Engineer: What surface does this minibinder cover on its target, a nucleoside triphosphate pyrophosphatase from Pseudomonadota?

Target sequence: MLRAAGLDPAVDPAGLDEHIIEVECRAAGLTTPQVAEALAAAKATLVSKRHPDALVVGADQMLELDGETLRKAKTRAAAAKVLTRLSGRAHTLISAVALARDGEVLWRHQETARLTMRHLDDAAIARYLGRAGDGVLACVGAYRLEDLGAQLFERVEGDYFTVLGLPLLAVLDRLRRLGETPPGLLL

Starting binder: MKKLKEDDGVFYTESEDGSLYIEIDPEEGYILLDPKGPLSEEHRRLIADFLVEYLEEVLRRAQ

Modelled complex:
């Protein structure tokens, strides 16, 4: 009810403009992994200021093909074009995380995975998109590996959770290490 | 720990004693961990359990 009435596309509920952050990072000469890390940190920082006693993990995933960052497709037609561009080529997924509390970044981490897509003709792409549905539009690259997307790939090099968009093992390890730090020094 | 709950695409739970609230918003890309007081060993265990439950749910929906 209130979501449709109150949401302005230019104002994210988290109050973050990811495009502006990416542009500023690129103007400063930052790499795609550094941009993803900055976005993850910005998300974590913003949310943690609204919940000052909470620990917040921010996450962001980016896709790089031959040095170009590809953006999420907004339509099924655009998704088909993305898959056509990825067809028969290798691309890199960058998954970044940051931990923050009360506006302060406590930890940053990023991991990459390299995915080599099979050659896909237009009919194969259309069949995939028709069966996968519009949920793939929420994903960089217009595919979900954990679903039907595994059939698109010849080779996947990297951690499965990194491909899913959250380097889960690193996050869990960091939370365990917080418990090994004396209570007064970090939290 | 109470079972995983979902409202409008946001997954959340609260520990039985109310000392820990956890929220995941996959669309906005964050996990919020809100303990009462310092993060205890029991809180870290509950967080891990919840993240595993969340991952299991993601995989279940992908089938």

Analyst: It covers a strand edge and the neighbouring helices and loops. In the binder's fourth strand, G29, I31 and L33 form backbone hydrogen bonds with target A59, V57 and L55. The binder's helix lies against target F161 and L168 and reaches the acidic pair E146 and D147. Every structure here, and every verdict on whether binding rises, falls or holds, is computed rather than measured.

Engineer: Call the best design so far the incumbent, with each mutant built on it. Is D34K affinity-enhancing, affinity-reducing or neutral?

Analyst: Neutral, by prediction. This fourth-strand position rests against target A54 as either aspartate or lysine, although the pose shifts. Its charge seems to matter little, and the starting design remains the incumbent.

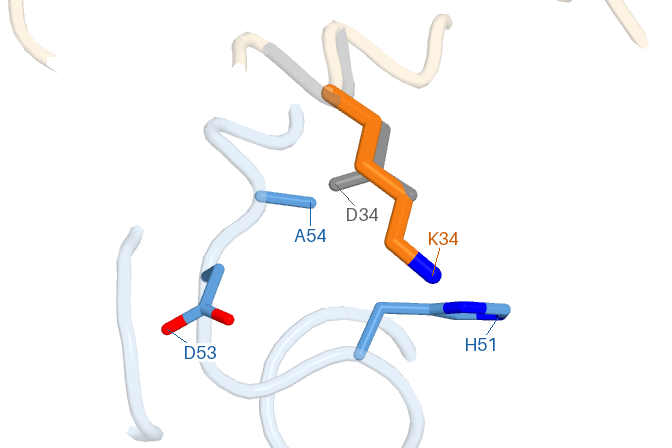
D34K beside target H51, D53 and A54, with the old side chain gray, the new one orange and target residues blue. Dashes in these pictures mark polar contacts in a single prediction; the text goes by what most predictions agree on, which may be fewer bonds.

Engineer: Would I47L tighten or loosen the grip on the target?

Analyst: Likely neither, as modelled. In the binder's helix, isoleucine grazes target L175, whereas leucine settles against L172. The pose shifts: binder L32 gains target V56, while binder I31 and A62 lose target V57 and E146. These exchanges may cancel out, and I47 stays.

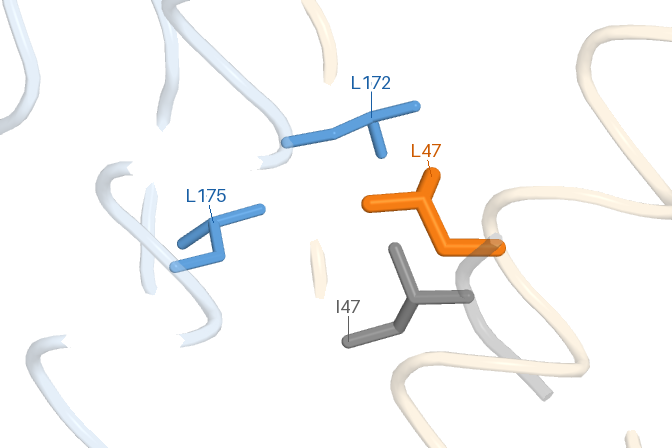
I47L with target L172 and L175.

Engineer: Is the design a worse binder after V58R?

Analyst: No, it is predicted to bind better. Valine at this helix position has no lasting contact with the target. Arginine reaches far enough to form a salt bridge with target E146, lie against L164 and hydrogen-bond to its backbone. Length and positive charge probably both help. This mutant becomes the incumbent.

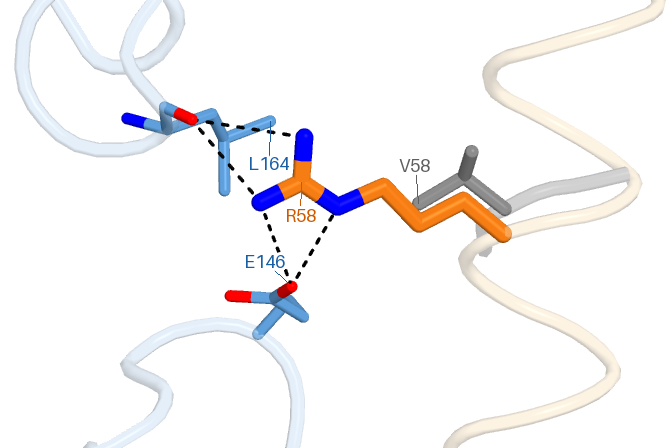
V58R with target E146 and L164.

Engineer: How would you classify the effect of L32P on affinity?

Analyst: Strongly reducing, in the prediction. Leucine in the fourth strand sits against target H51 and A54; with proline, the binder cannot be placed reliably. Proline lacks an amide hydrogen and restricts the backbone, so it plausibly distorts the strand that pairs with the target. L32 stays.

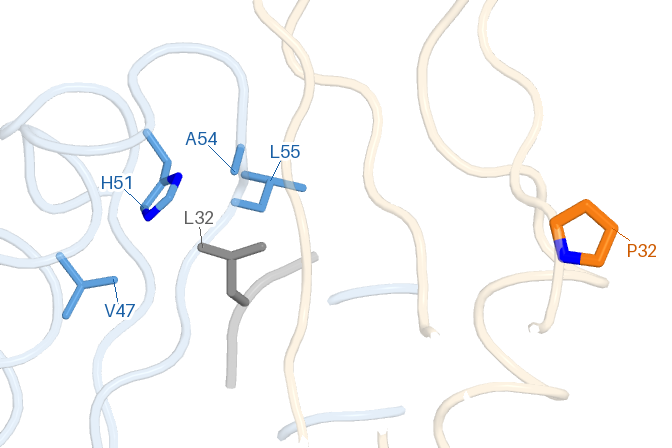
L32P laid onto the earlier design's pose, with target V47, H51, A54 and L55.

Engineer: Would Y30L+L55F tighten or loosen the grip?

Analyst: Tighten it, as computed. In the strand, tyrosine touches target V47, while leucine touches both K43 and V47. In the helix, leucine meets target F161, while phenylalanine also reaches L164, L166 and L168, perhaps filling that hydrophobic patch better.

The pose shifts too. Binder E28 gains target P13 and a backbone hydrogen bond to K43, and binder I47 settles on target L175, though binder I31 and L33 lose target L166 and L175. Neither mutation can take the credit alone, and both join V58R in the incumbent.

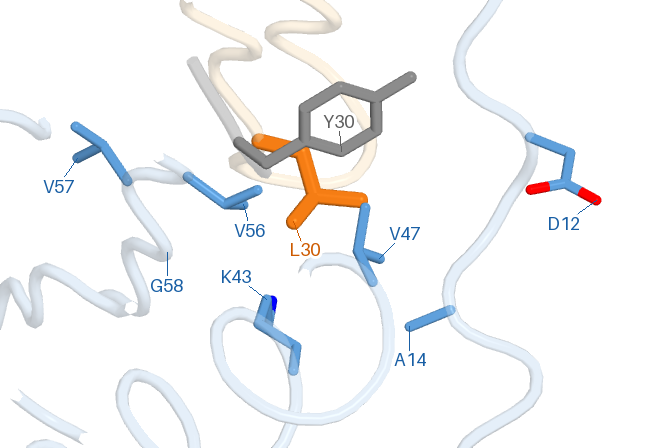
Y30L among target residues including K43, V47 and V57.

Engineer: Does Y21T+I47L make a worse binder than the incumbent?

Analyst: Yes, it is expected to bind worse. Position 21, in the third strand, has no stable target contact either way, and position 47 keeps target L175. Binder R44 gains target R176, while binder D34 loses target A54. These contacts explain little. The earlier neutral I47L casts suspicion on Y21T, but the background has changed since. Neither is kept.

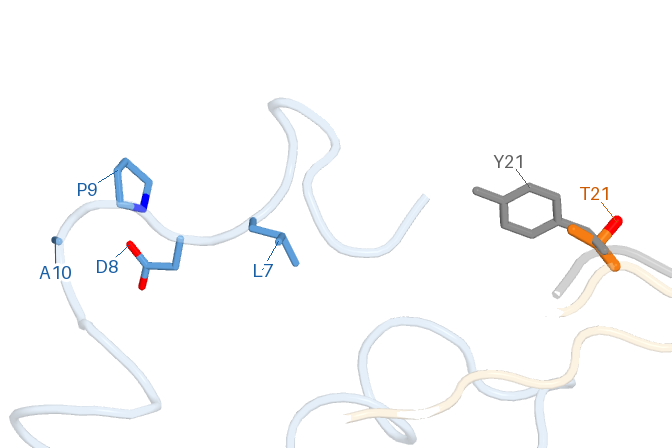
Y21T near target L7, D8, P9 and A10.

Engineer: Does E27K count as enhancing, reducing or neutral?

Analyst: Neutral for predicted affinity. The loop glutamate only brushes target K72, and lysine finds no steady partner. There seems to be little interaction for a charge reversal to disturb, and the incumbent stands.

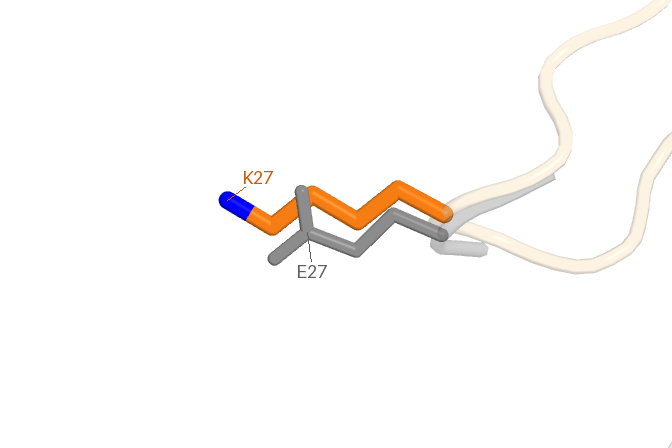
E27K, with no target residue close enough to be drawn.

Engineer: Would the grip be tighter or looser with G29V?

Analyst: Looser, the prediction says. Valine keeps the strand's backbone hydrogen bond with target A59 and adds packing on that residue, while binder Y21 gains target R3. Added contacts do not account for a loss; possibly a branched side chain strains a spot suited to glycine. G29 stays.

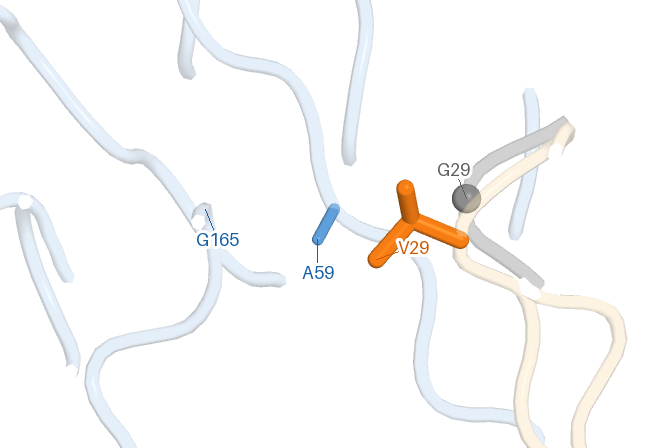
G29V with target A59 and G165.

Engineer: Is binding worse after P35K?

Analyst: Yes, computed binding is worse. Proline, at the end of the fourth strand, hardly meets target D53. Lysine hydrogen-bonds to that residue's backbone and touches target L55, but brings its positive charge near target R101. Repulsion, or the loss of proline's rigidity, may outweigh the new contacts. P35 stays.

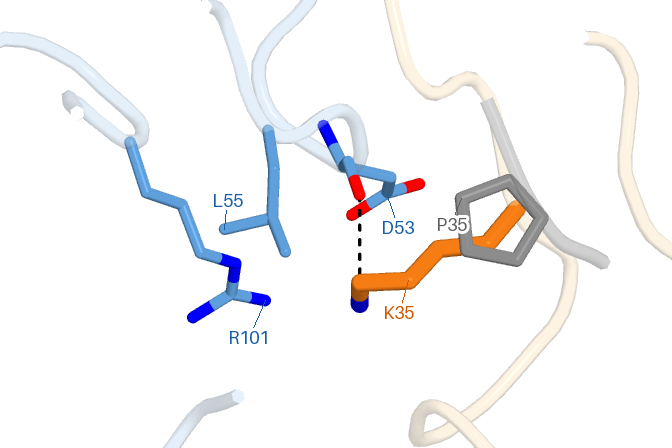
P35K with target D53, L55 and R101.

Engineer: Which class does L51I+F55H fall into?

Analyst: Affinity-reducing, by a large predicted margin. In the helix, position 51 keeps target L168 and L172, while histidine at 55 keeps target F161 and L164 but loses L166 and L168. The pose shifts, separating binder R58 from target L164 and binder L59 from target Y160, although binder L33 regains target L175. A smaller, more polar ring probably suits this patch poorly, but L51I may share the blame. Both are dropped.

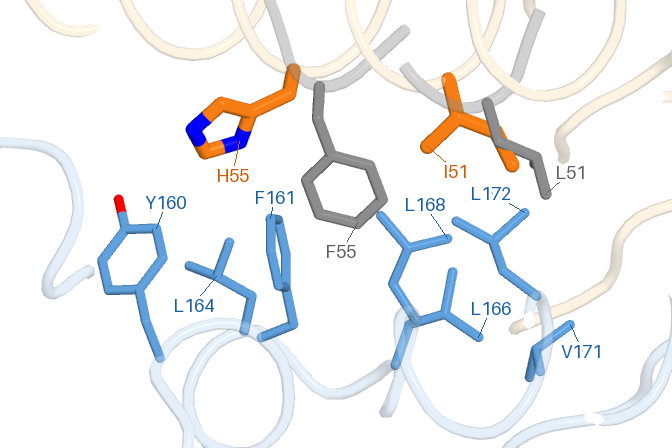
L51I+F55H with target residues including F161, L164, L166, L168 and L172.

Engineer: Would L33I tighten or loosen the hold?

Analyst: Tighten it, as modelled. Both residues lie against target L55 and keep the backbone hydrogen bond to it, so local contacts do not explain the gain. Elsewhere, binder R45 picks up target L187. Isoleucine's branching near the backbone favors strands and may steady this one. L33I joins the incumbent.

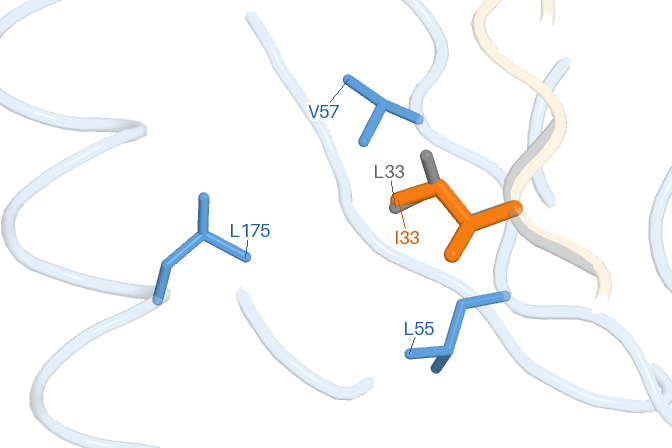
L33I with target L55, V57 and L175.

Engineer: Is the F55Y mutant a worse binder than that?

Analyst: Yes, it is predicted to bind worse. Tyrosine touches the same target F161, L164, L166 and L168. Further along the helix, however, binder R44 loses its hydrogen bond to the backbone of target L175, and binder R45 and A48 lose target L187 and L186. The hydroxyl may be awkward to bury among hydrophobic residues, nudging the helix. F55 stays.

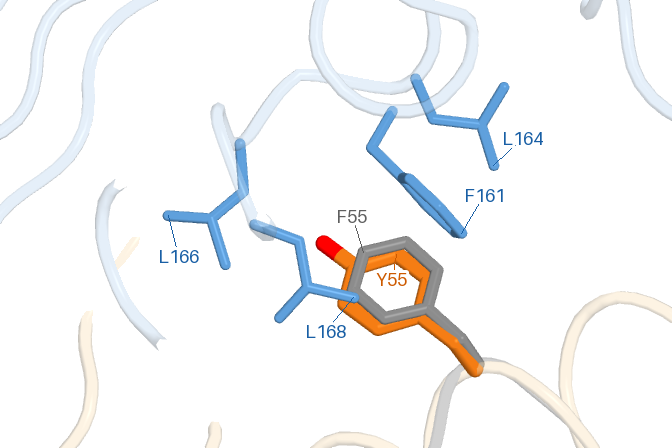
F55Y with target F161, L164, L166 and L168.

Engineer: How do you classify L59Y?

Analyst: Neutral in computed affinity. This helix leucine rests on target Y160, which tyrosine only skims. That contact apparently contributes little, and the incumbent is unchanged.

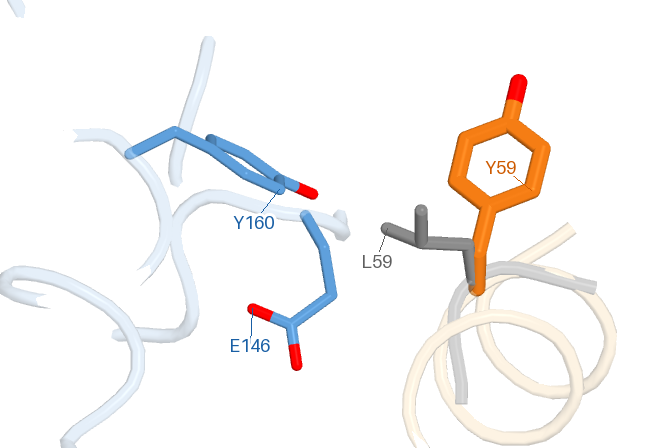
L59Y with target E146 and Y160.

Engineer: Does D25E tighten the grip or loosen it?

Analyst: It is expected to loosen it. This third-strand residue trades a faint contact with target V11 for one with L7. Binder L59 gains target E146, but binder E28, R45 and A48 lose target P13, L187 and L186, respectively. Since the charge is unchanged, the extra length may be unsettling the fit. D25 stays.

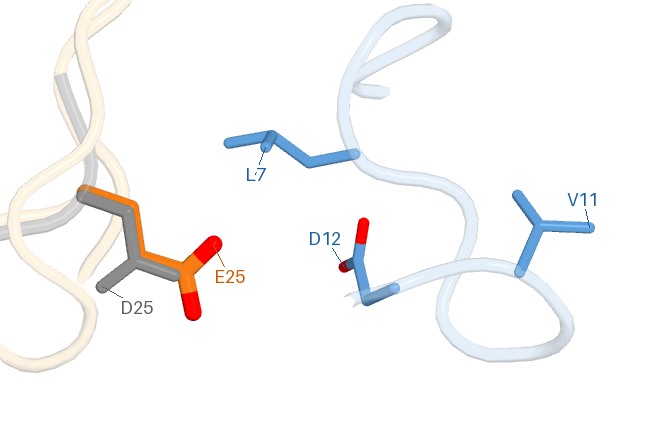
D25E with target L7, V11 and D12.

Engineer: Is the binder worse after G18Y+R58Y?

Analyst: Yes, predicted binding is far worse. Loop position 18 makes no lasting target contact before or after. Tyrosine at 58 hydrogen-bonds to target E146, but lacks arginine's salt bridge and its contacts with target L164. Binder R44 also loses its hydrogen bond to the backbone of target L175. Losing arginine is a plausible cause, though replacing a loop glycine could also strain the fold. Neither is kept.

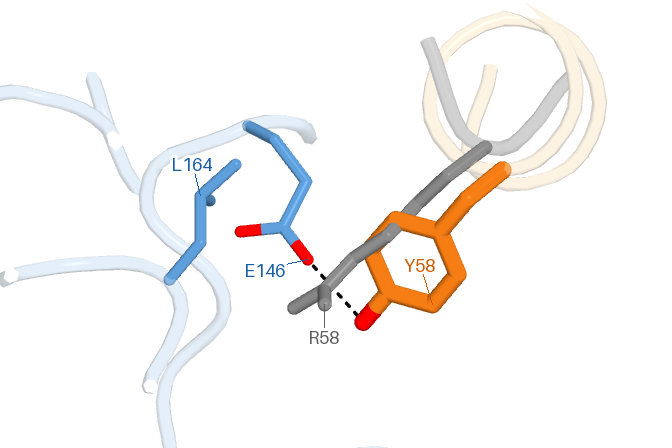
R58Y with target E146 and L164.

Engineer: Is I47V affinity-enhancing, affinity-reducing or neutral?

Analyst: Neutral, as predicted. The smaller valine still reaches target L175, and binder L59 gains target E146. This helix position seems to tolerate modest changes in aliphatic shape. I47 stays.

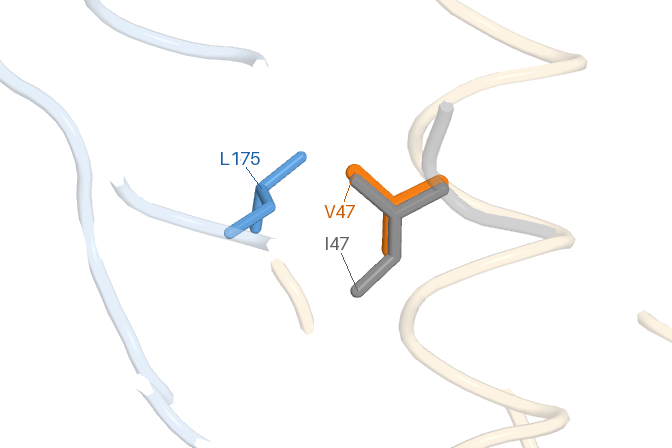
I47V with target L175.

Engineer: Which design comes out best overall?

Analyst: The one carrying Y30L+L33I+L55F+V58R. It is predicted to bind far better than the starting design, and its interface is modelled with confidence.

Final binder: MKKLKEDDGVFYTESEDGSLYIEIDPEEGLILIDPKGPLSEEHRRLIADFLVEYFEERLRRAQ

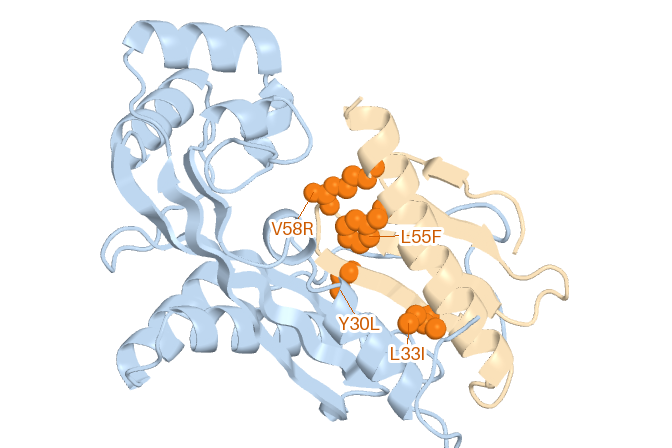
The whole final complex, with the target pale blue, the binder pale orange and side chains that differ from the start as orange spheres.

Engineer: So what does this target want from a binder?

Analyst: The predictions favor an undistorted strand paired with target L55, V57 and A59. On the binder, that means glycine at 29, isoleucine at 31 and 33, and leucine at 30 and 32, those leucines covering target V47 and H51.

On the binder's helix, they favor phenylalanine at 55 for the hydrophobic patch of target F161, L164, L166 and L168, though its advantage over leucine is seen only together with Y30L. They also favor arginine at 58, which reaches both the charge of target E146 and the backbone of L164. Binder R44, R45 and A48 extend the interface onto the target's tail. Binder positions 27, 34, 47 and 59 tolerate the single mutations tried, without predicted gain.

They disfavor proline at 32, valine at 29, lysine at 35 near target R101, a hydroxyl on the ring at 55 and a longer acid at 25. Y21T+I47L, L51I+F55H and G18Y+R58Y are disfavored as pairs. Extra contacts alone do not ensure better predicted binding: a side chain apparently must also suit the backbone that carries it and the polarity of the surface it meets.